# Substitutions in a minibinder against Enhancer of rudimentary homolog

The target is Enhancer of rudimentary homolog: MSHTILLVQPTKRPEGRTYADYESVNECMEGVCKMYEEHLKRMNPNSPSITYDISQLFDFIDDLADLSCLVYRADTQTYQPYNKDWIKEKIYVLLRRQAHQAGK

The starting design is a 92-residue minibinder: QNFKGGLRLIFTKDYKTGKLTIKLKSGDLEVTSEVDKDSDEFIDLAFDMFKALDKNDEAKAKKLLKEAENKPEIVRQFAKVFRSYYDKYFNQ

Folding the sequences together gives this model.
Amino acid sequence: MSHTILLVQPTKRPEGRTYADYESVNECMEGVCKMYEEHLKRMNPNSPSITYDISQLFDFIDDLADLSCLVYRADTQTYQPYNKDWIKEKIYVLLRRQAHQAGK
Amino acid sequence: QNFKGGLRLIFTKDYKTGKLTIKLKSGDLEVTSEVDKDSDEFIDLAFDMFKALDKNDEAKAKKLLKEAENKPEIVRQFAKVFRSYYDKYFNQ
Repeated sequence: MSHTILLVQPTKRPEGRTYADYESVNECMEGVCKMYEEHLKRMNPNSPSITYDISQLFDFIDDLADLSCLVYRADTQTYQPYNKDWIKEKIYVLLRRQAHQAGK
Repeated sequence: QNFKGGLRLIFTKDYKTGKLTIKLKSGDLEVTSEVDKDSDEFIDLAFDMFKALDKNDEAKAKKLLKEAENKPEIVRQFAKVFRSYYDKYFNQ
């Protein structure tokens, strides 16, 4: 497990910067998806469910002024930074796995 | 240029149950995660093609279309749609 810190800047205003921490990269990527899903819930509070496609999620990420994460590396005892493109790739892997498992 | 209109990977999450439903849609063709065992190969093709289009990677898209010819029938049906889309997107 790699402690992972998510760094979020929603707009160009630095005062809006926040962070969250997770016990793993996978939990961090789930957290990014939840951030978008909560956004959708607020936009459509009367709907019994949320529906989106992957390009809508990625557009949401692109619209954030900044999104990055720091992943703890035990071999170096340091946090390695990763950008939006890396985060999109990890989310892509997560969603692909969820897609394969949803038919159970 | 973000041309993503022909292929959609759609997630639906129910608030009460937390149930996840995943659909792959290309025009009139639709496959859900609950359809059959062949849906895994369709899901792989759809995700890989979607990624290639997102990155404007013509070489990868062409390779994926070629590989789809050797897949189960449902994947070959969608490969015809992907080929029409590929021709429109890359060969203008």

All structures and binding outcomes described here are computed predictions, not measurements.

(1) The first design substitutes F to Y at position 11, in the binder's first strand, where phenylalanine pairs backbones with target Y52 and rests against Y52 and L95. The variant brings no predicted gain or loss, so the starting sequence remains the working design. It cannot be placed reliably on the target, which leaves the role of the added hydroxyl unknown.

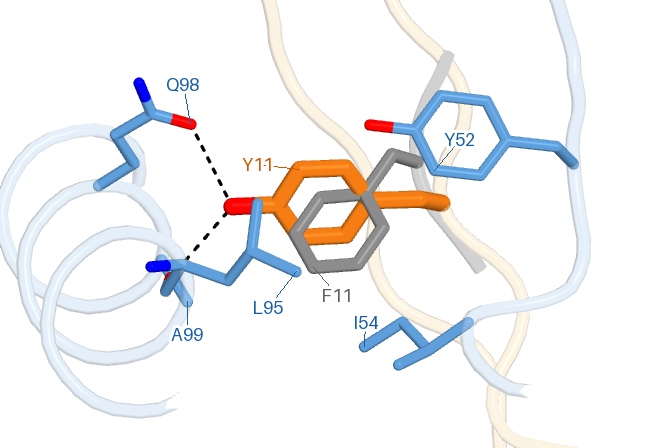
F to Y at position 11, with the old side chain gray, the new one orange, and target residues including Y52, I54 and L95 blue. Here and below, any dashes link polar atoms that lie close in one sampled model; only those that persist from model to model count as bonds in the text.

(2) K to I at position 51, in the first helix, replaces a lysine that forms a salt bridge with target E89 and lies against Y92. For predicted binding, the substitution is highly beneficial, and it enters the working design. Isoleucine keeps only the Y92 contact, suggesting that a nonpolar neighbor suits this aromatic ring better than a flexible, charged one.

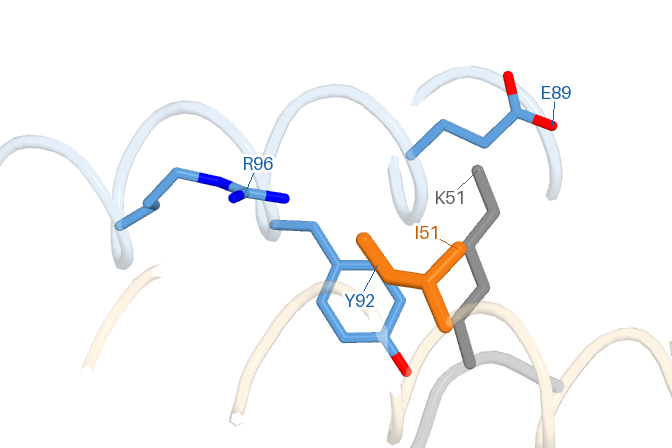
K to I at position 51, with target E89, Y92 and R96.

(3) N to S at position 2 alters a loop residue with no stable target contact. The prediction places this design level with the working design, which is retained. Serine is equally unengaged, and a lost contact between binder F11 and target Y52 has no evident cost.

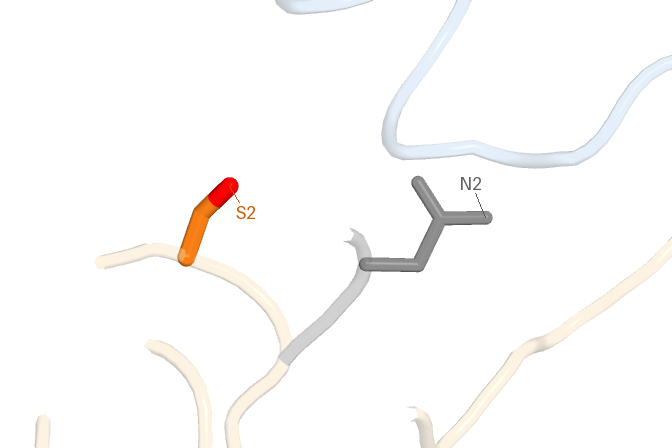
N to S at position 2, overlaid, with no target residue near enough to draw.

(4) Y to F at position 15 removes the hydroxyl from a loop residue that lies against target K41 and S47 through I50. So edited, the binder is expected to bind about as strongly, and tyrosine stays. Phenylalanine preserves a backbone hydrogen bond to target P48 and all the packing except with S47, so the hydroxyl appears dispensable.

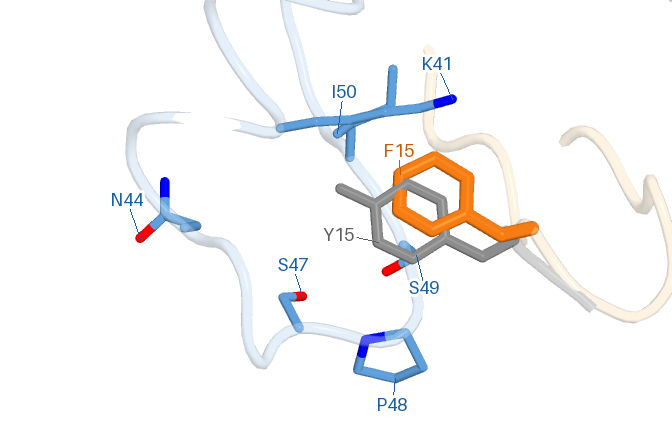
Y to F at position 15, with target K41 and S47 through I50.

(5) D to S at position 40 replaces a first-helix aspartate that touches and hydrogen-bonds to target H100. Predicted binding improves greatly, and the substitution is carried forward. Serine only grazes H100, but binder L9 and V35 gain contacts with target I54 and A102, and binder K37 pairs backbones with target G103. Binder F11 loses its packing against target Y52 and L95. Removing the charge may let the binder settle more favorably overall.

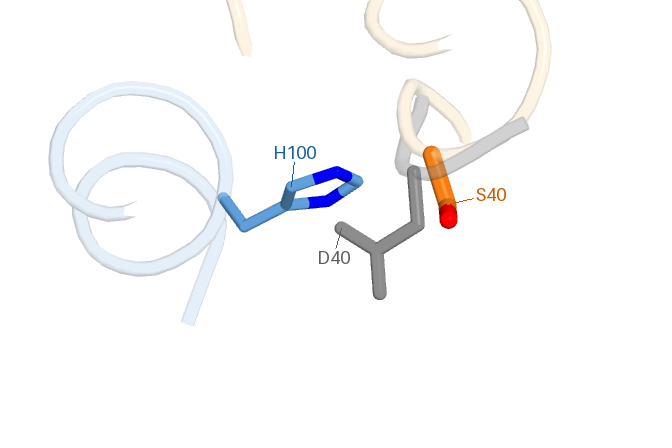
D to S at position 40, with target H100.

(6) D to H at position 44 changes a helix residue that makes a salt bridge with target R96 and a hydrogen bond with H100. The variant is predicted to bind far worse and is dropped. Histidine leans against R96 but makes neither bond, which suggests that this arginine needs a negatively charged partner.

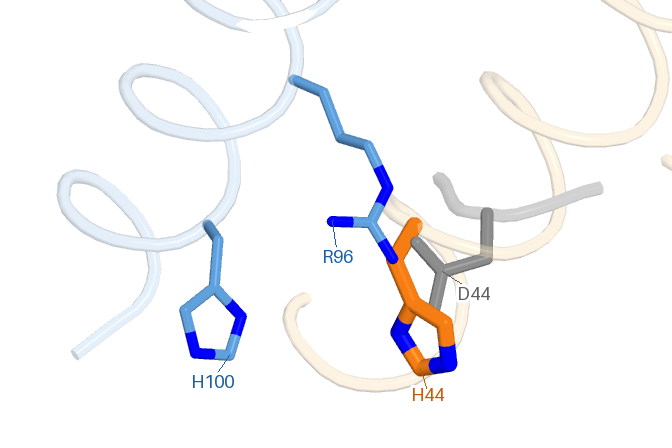
D to H at position 44, with target R96 and H100.

(7) I to T at position 43 replaces a helix isoleucine seated against target A99 and H100. For modelled binding, this is severely detrimental, and isoleucine stays. Threonine hardly reaches either residue, and the salt bridge from binder K55 to target E89 also disappears. The smaller, more polar side chain probably leaves the site underfilled.

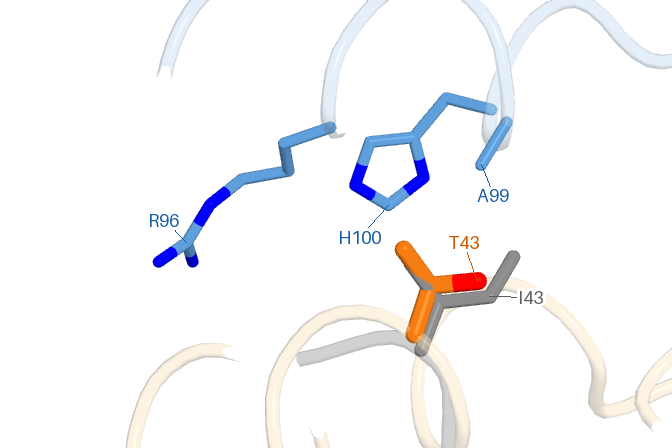
I to T at position 43, with target R96, A99 and H100.

(8) F to H at position 47 changes the helix residue whose ring lies across target Y92, L95 and R96. The prediction puts this design far below the working design, and it is discarded. The binder shifts, with histidine hydrogen-bonding to target E89 and packing only against Y92. The polar bond apparently cannot replace broad hydrophobic contact.

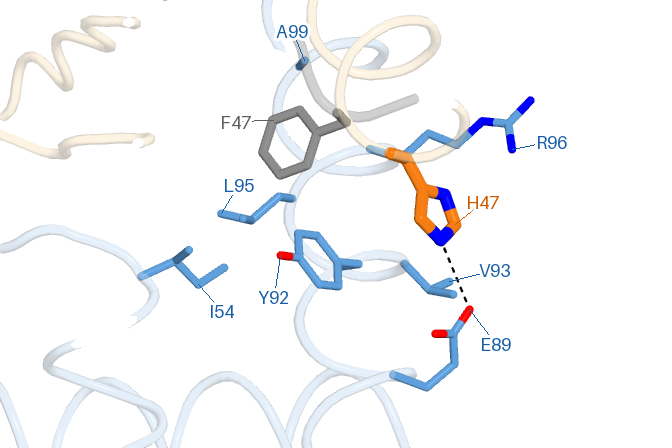
F to H at position 47, with target residues including E89, Y92, L95 and R96.

(9) I to F at position 43 puts an aromatic ring where isoleucine meets target A99 and H100. This binder is expected to bind much less strongly and is set aside. Despite its size, phenylalanine finds no lasting target contact. Taken with the threonine result, this suggests that the site selects for shape as well as hydrophobicity.

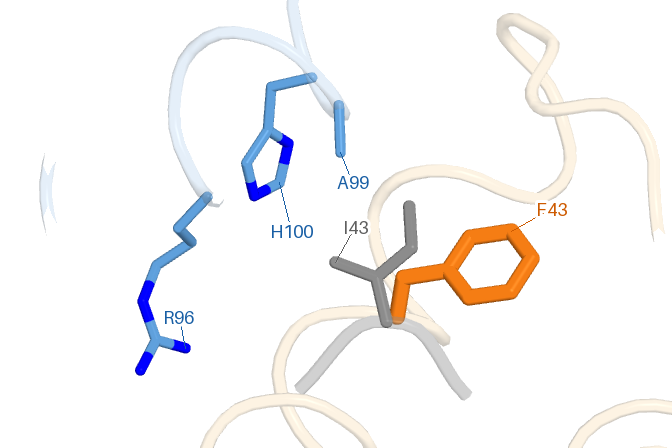
I to F at position 43, with target R96, A99 and H100.

(10) F to D at position 11 replaces the strand phenylalanine, which now touches target I54 while still pairing with the Y52 backbone. Computed binding deteriorates sharply, and phenylalanine is kept. No reliable arrangement of the complex emerges, so the cost of placing a charge on a nonpolar surface is only a plausible explanation.

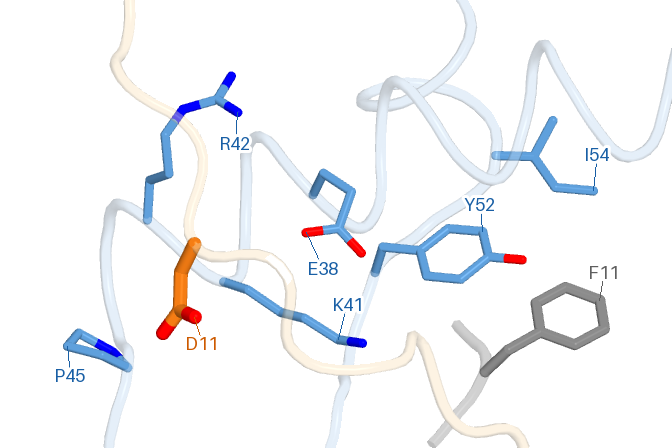
F to D at position 11, overlaid, with target residues including Y52 and I54.

(11) F to R at position 47 exchanges the ring covering target Y92, L95 and R96 for a long, positive side chain. The variant is rejected, with far weaker predicted binding. Arginine retains only Y92, and binder L20 and K37 lose their target contacts. Repulsion from target R96 may contribute, but the similar result with histidine points to lost hydrophobic packing.

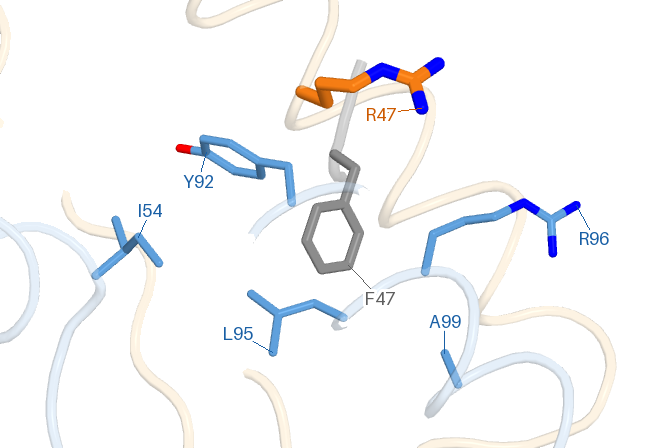
F to R at position 47, with target residues including Y92, L95 and R96.

(12) I to L at position 51 swaps the residue touching target Y92 for its isomer. As far as predicted binding goes, this is neutral, and isoleucine remains. Leucine has no consistent target contact, and binder D54 and K55 lose their bonds to target Y92 and E89. The earlier gain here may therefore owe more to removing lysine than to any exact fit of isoleucine.

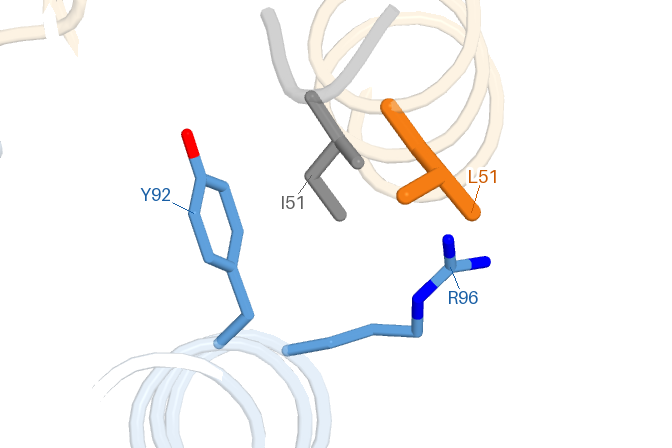
I to L at position 51, with target Y92 and R96.

(13) I to H at position 10 changes a first-strand residue resting against target D53. The computed result falls below the working design, so isoleucine stays. Histidine trades that packing for a hydrogen bond to D53. Such a bond may gain little in competition with water, while the β-branched isoleucine may better support the strand.

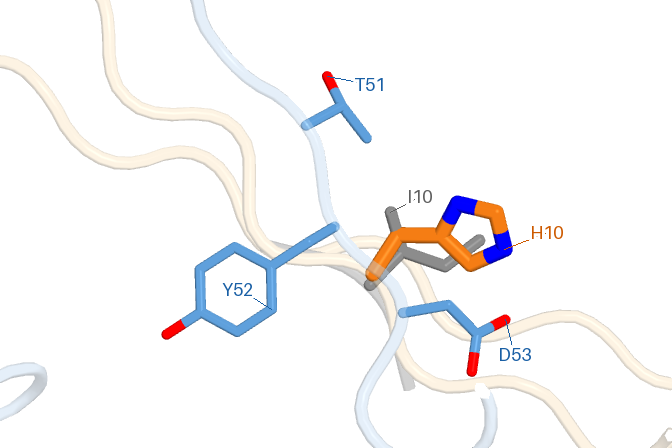
I to H at position 10, with target T51, Y52 and D53.

(14) D to N at position 14 neutralizes a residue at the end of the first strand that only brushes target P48 and S49. The edited binder is expected to bind more strongly and becomes the working design. Asparagine settles against P48, although binder F47 loses contact with target Y92. An amide sheds water more easily than a carboxylate, which may permit the closer approach.

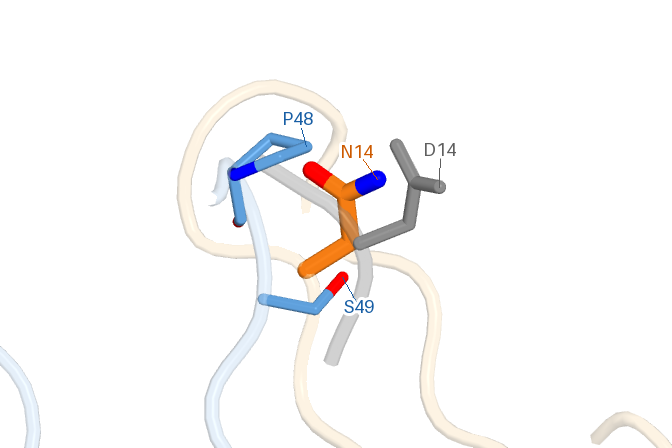
D to N at position 14, with target P48 and S49.

(15) K to L at position 13 replaces a strand lysine that forms a salt bridge with target E37, hydrogen-bonds to Y52 and Q98, and lies along Y52. Predicted binding deteriorates greatly, and lysine is retained. Leucine keeps only the backbone pairing with target I50, so the charged amino group and its polar partners are probably what matter.

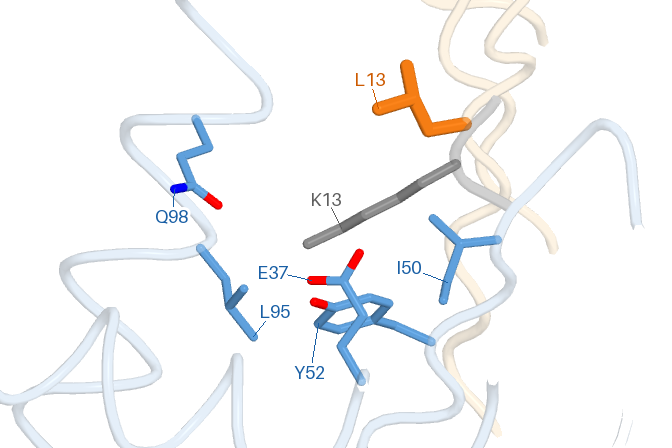
K to L at position 13, with target residues including E37, I50, Y52 and Q98.

(16) F to M at position 3 alters a loop residue in marginal contact with target S55. The variant shows neither gain nor loss in the prediction and is not adopted. Methionine has no persistent partner, consistent with the binder's N-terminus contributing little to the interface.

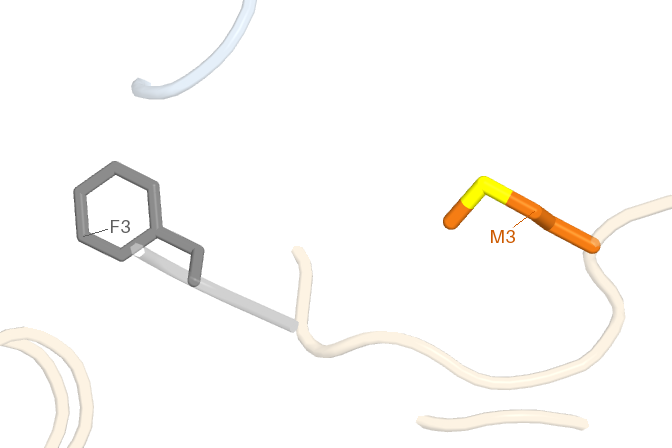
F to M at position 3, overlaid, with no target residue near enough to draw.

(17) N to S at position 14 shortens the side chain that rests on target P48. For modelled binding, this is detrimental, and asparagine stays. Serine only skims target P48 and S49, and binder K13 loses its contacts with target Y52. Neutrality alone thus seems insufficient here, and the reach of the amide probably counts too.

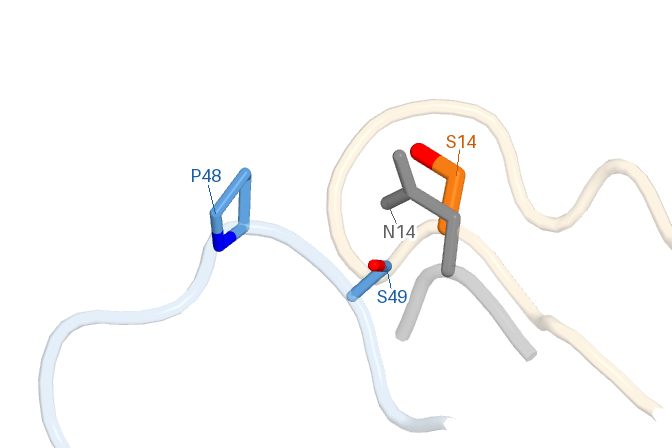
N to S at position 14, with target P48 and S49.

(18) S to N at position 40 enlarges the residue that grazes target H100. The prediction places it level with the working design, so serine remains. Asparagine restores the packing and hydrogen bond that aspartate made with H100, without evident benefit. Since both neutral residues fare alike, the drawback of aspartate is more likely its charge than its size.

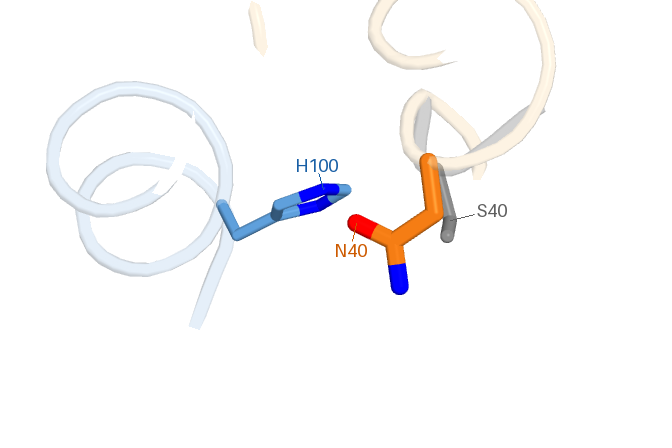
S to N at position 40, with target H100.

(19) D to Q at position 48 replaces a helix aspartate that forms a salt bridge with target R96. With this substitution the binder is expected to bind far less strongly, and aspartate is kept. Glutamine scarcely meets R96, suggesting that negative charge matters here as it does at binder position 44.

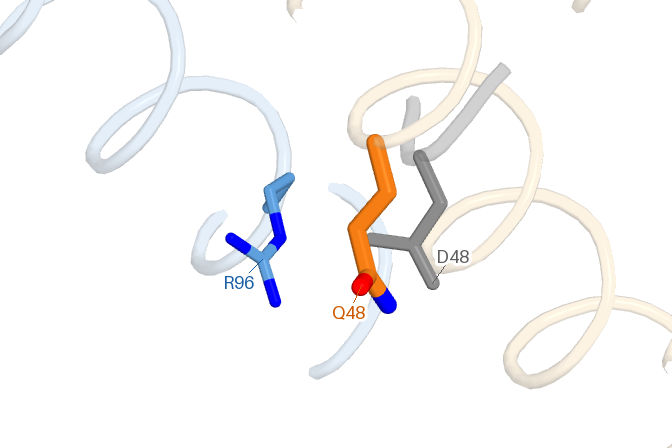
D to Q at position 48, with target R96.

The best design overall combines K to I at position 51, D to S at position 40 and D to N at position 14. It is predicted to bind far better than the starting design, and its interface is modelled with confidence.

Its sequence is: QNFKGGLRLIFTKNYKTGKLTIKLKSGDLEVTSEVDKDSSEFIDLAFDMFIALDKNDEAKAKKLLKEAENKPEIVRQFAKVFRSYYDKYFNQ

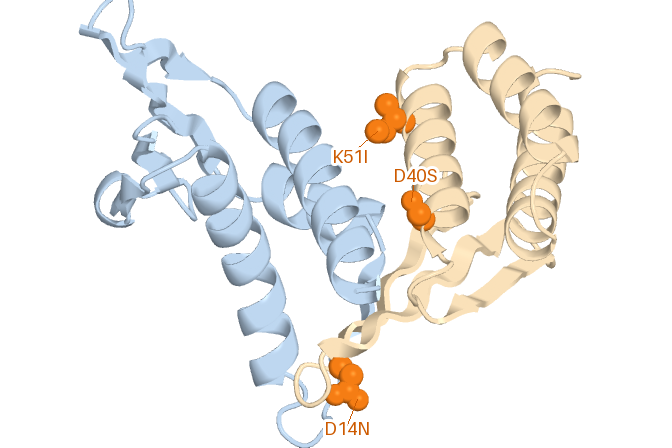
The final complex, with the target pale blue, the binder pale orange, and side chains that differ from the start as orange spheres.

The predictions favor a binder that pairs a strand with the backbone of target I50, Y52 and I54 and lays a helix along target E89 to H100. On the binder's strand, they favor isoleucine over histidine at position 10, an aromatic residue at 11, lysine at 13 facing target E37, and asparagine at 14 against target P48. Either tyrosine or phenylalanine serves at position 15 in the following loop.

On the binder's helix, they favor a neutral polar residue at position 40, isoleucine at 43 against target A99 and H100, phenylalanine at 47 against target L95 and R96, and an aliphatic residue at 51. Aspartates at both 44 and 48 complement target R96.

They disfavor removing the charges at binder positions 13, 44 and 48, placing an acid at 11, 14 or 40, making 47 polar, or exchanging the isoleucine at 43 for a smaller polar or bulkier aromatic residue. A new side-chain hydrogen bond does not by itself improve predicted binding, particularly where it displaces nonpolar packing.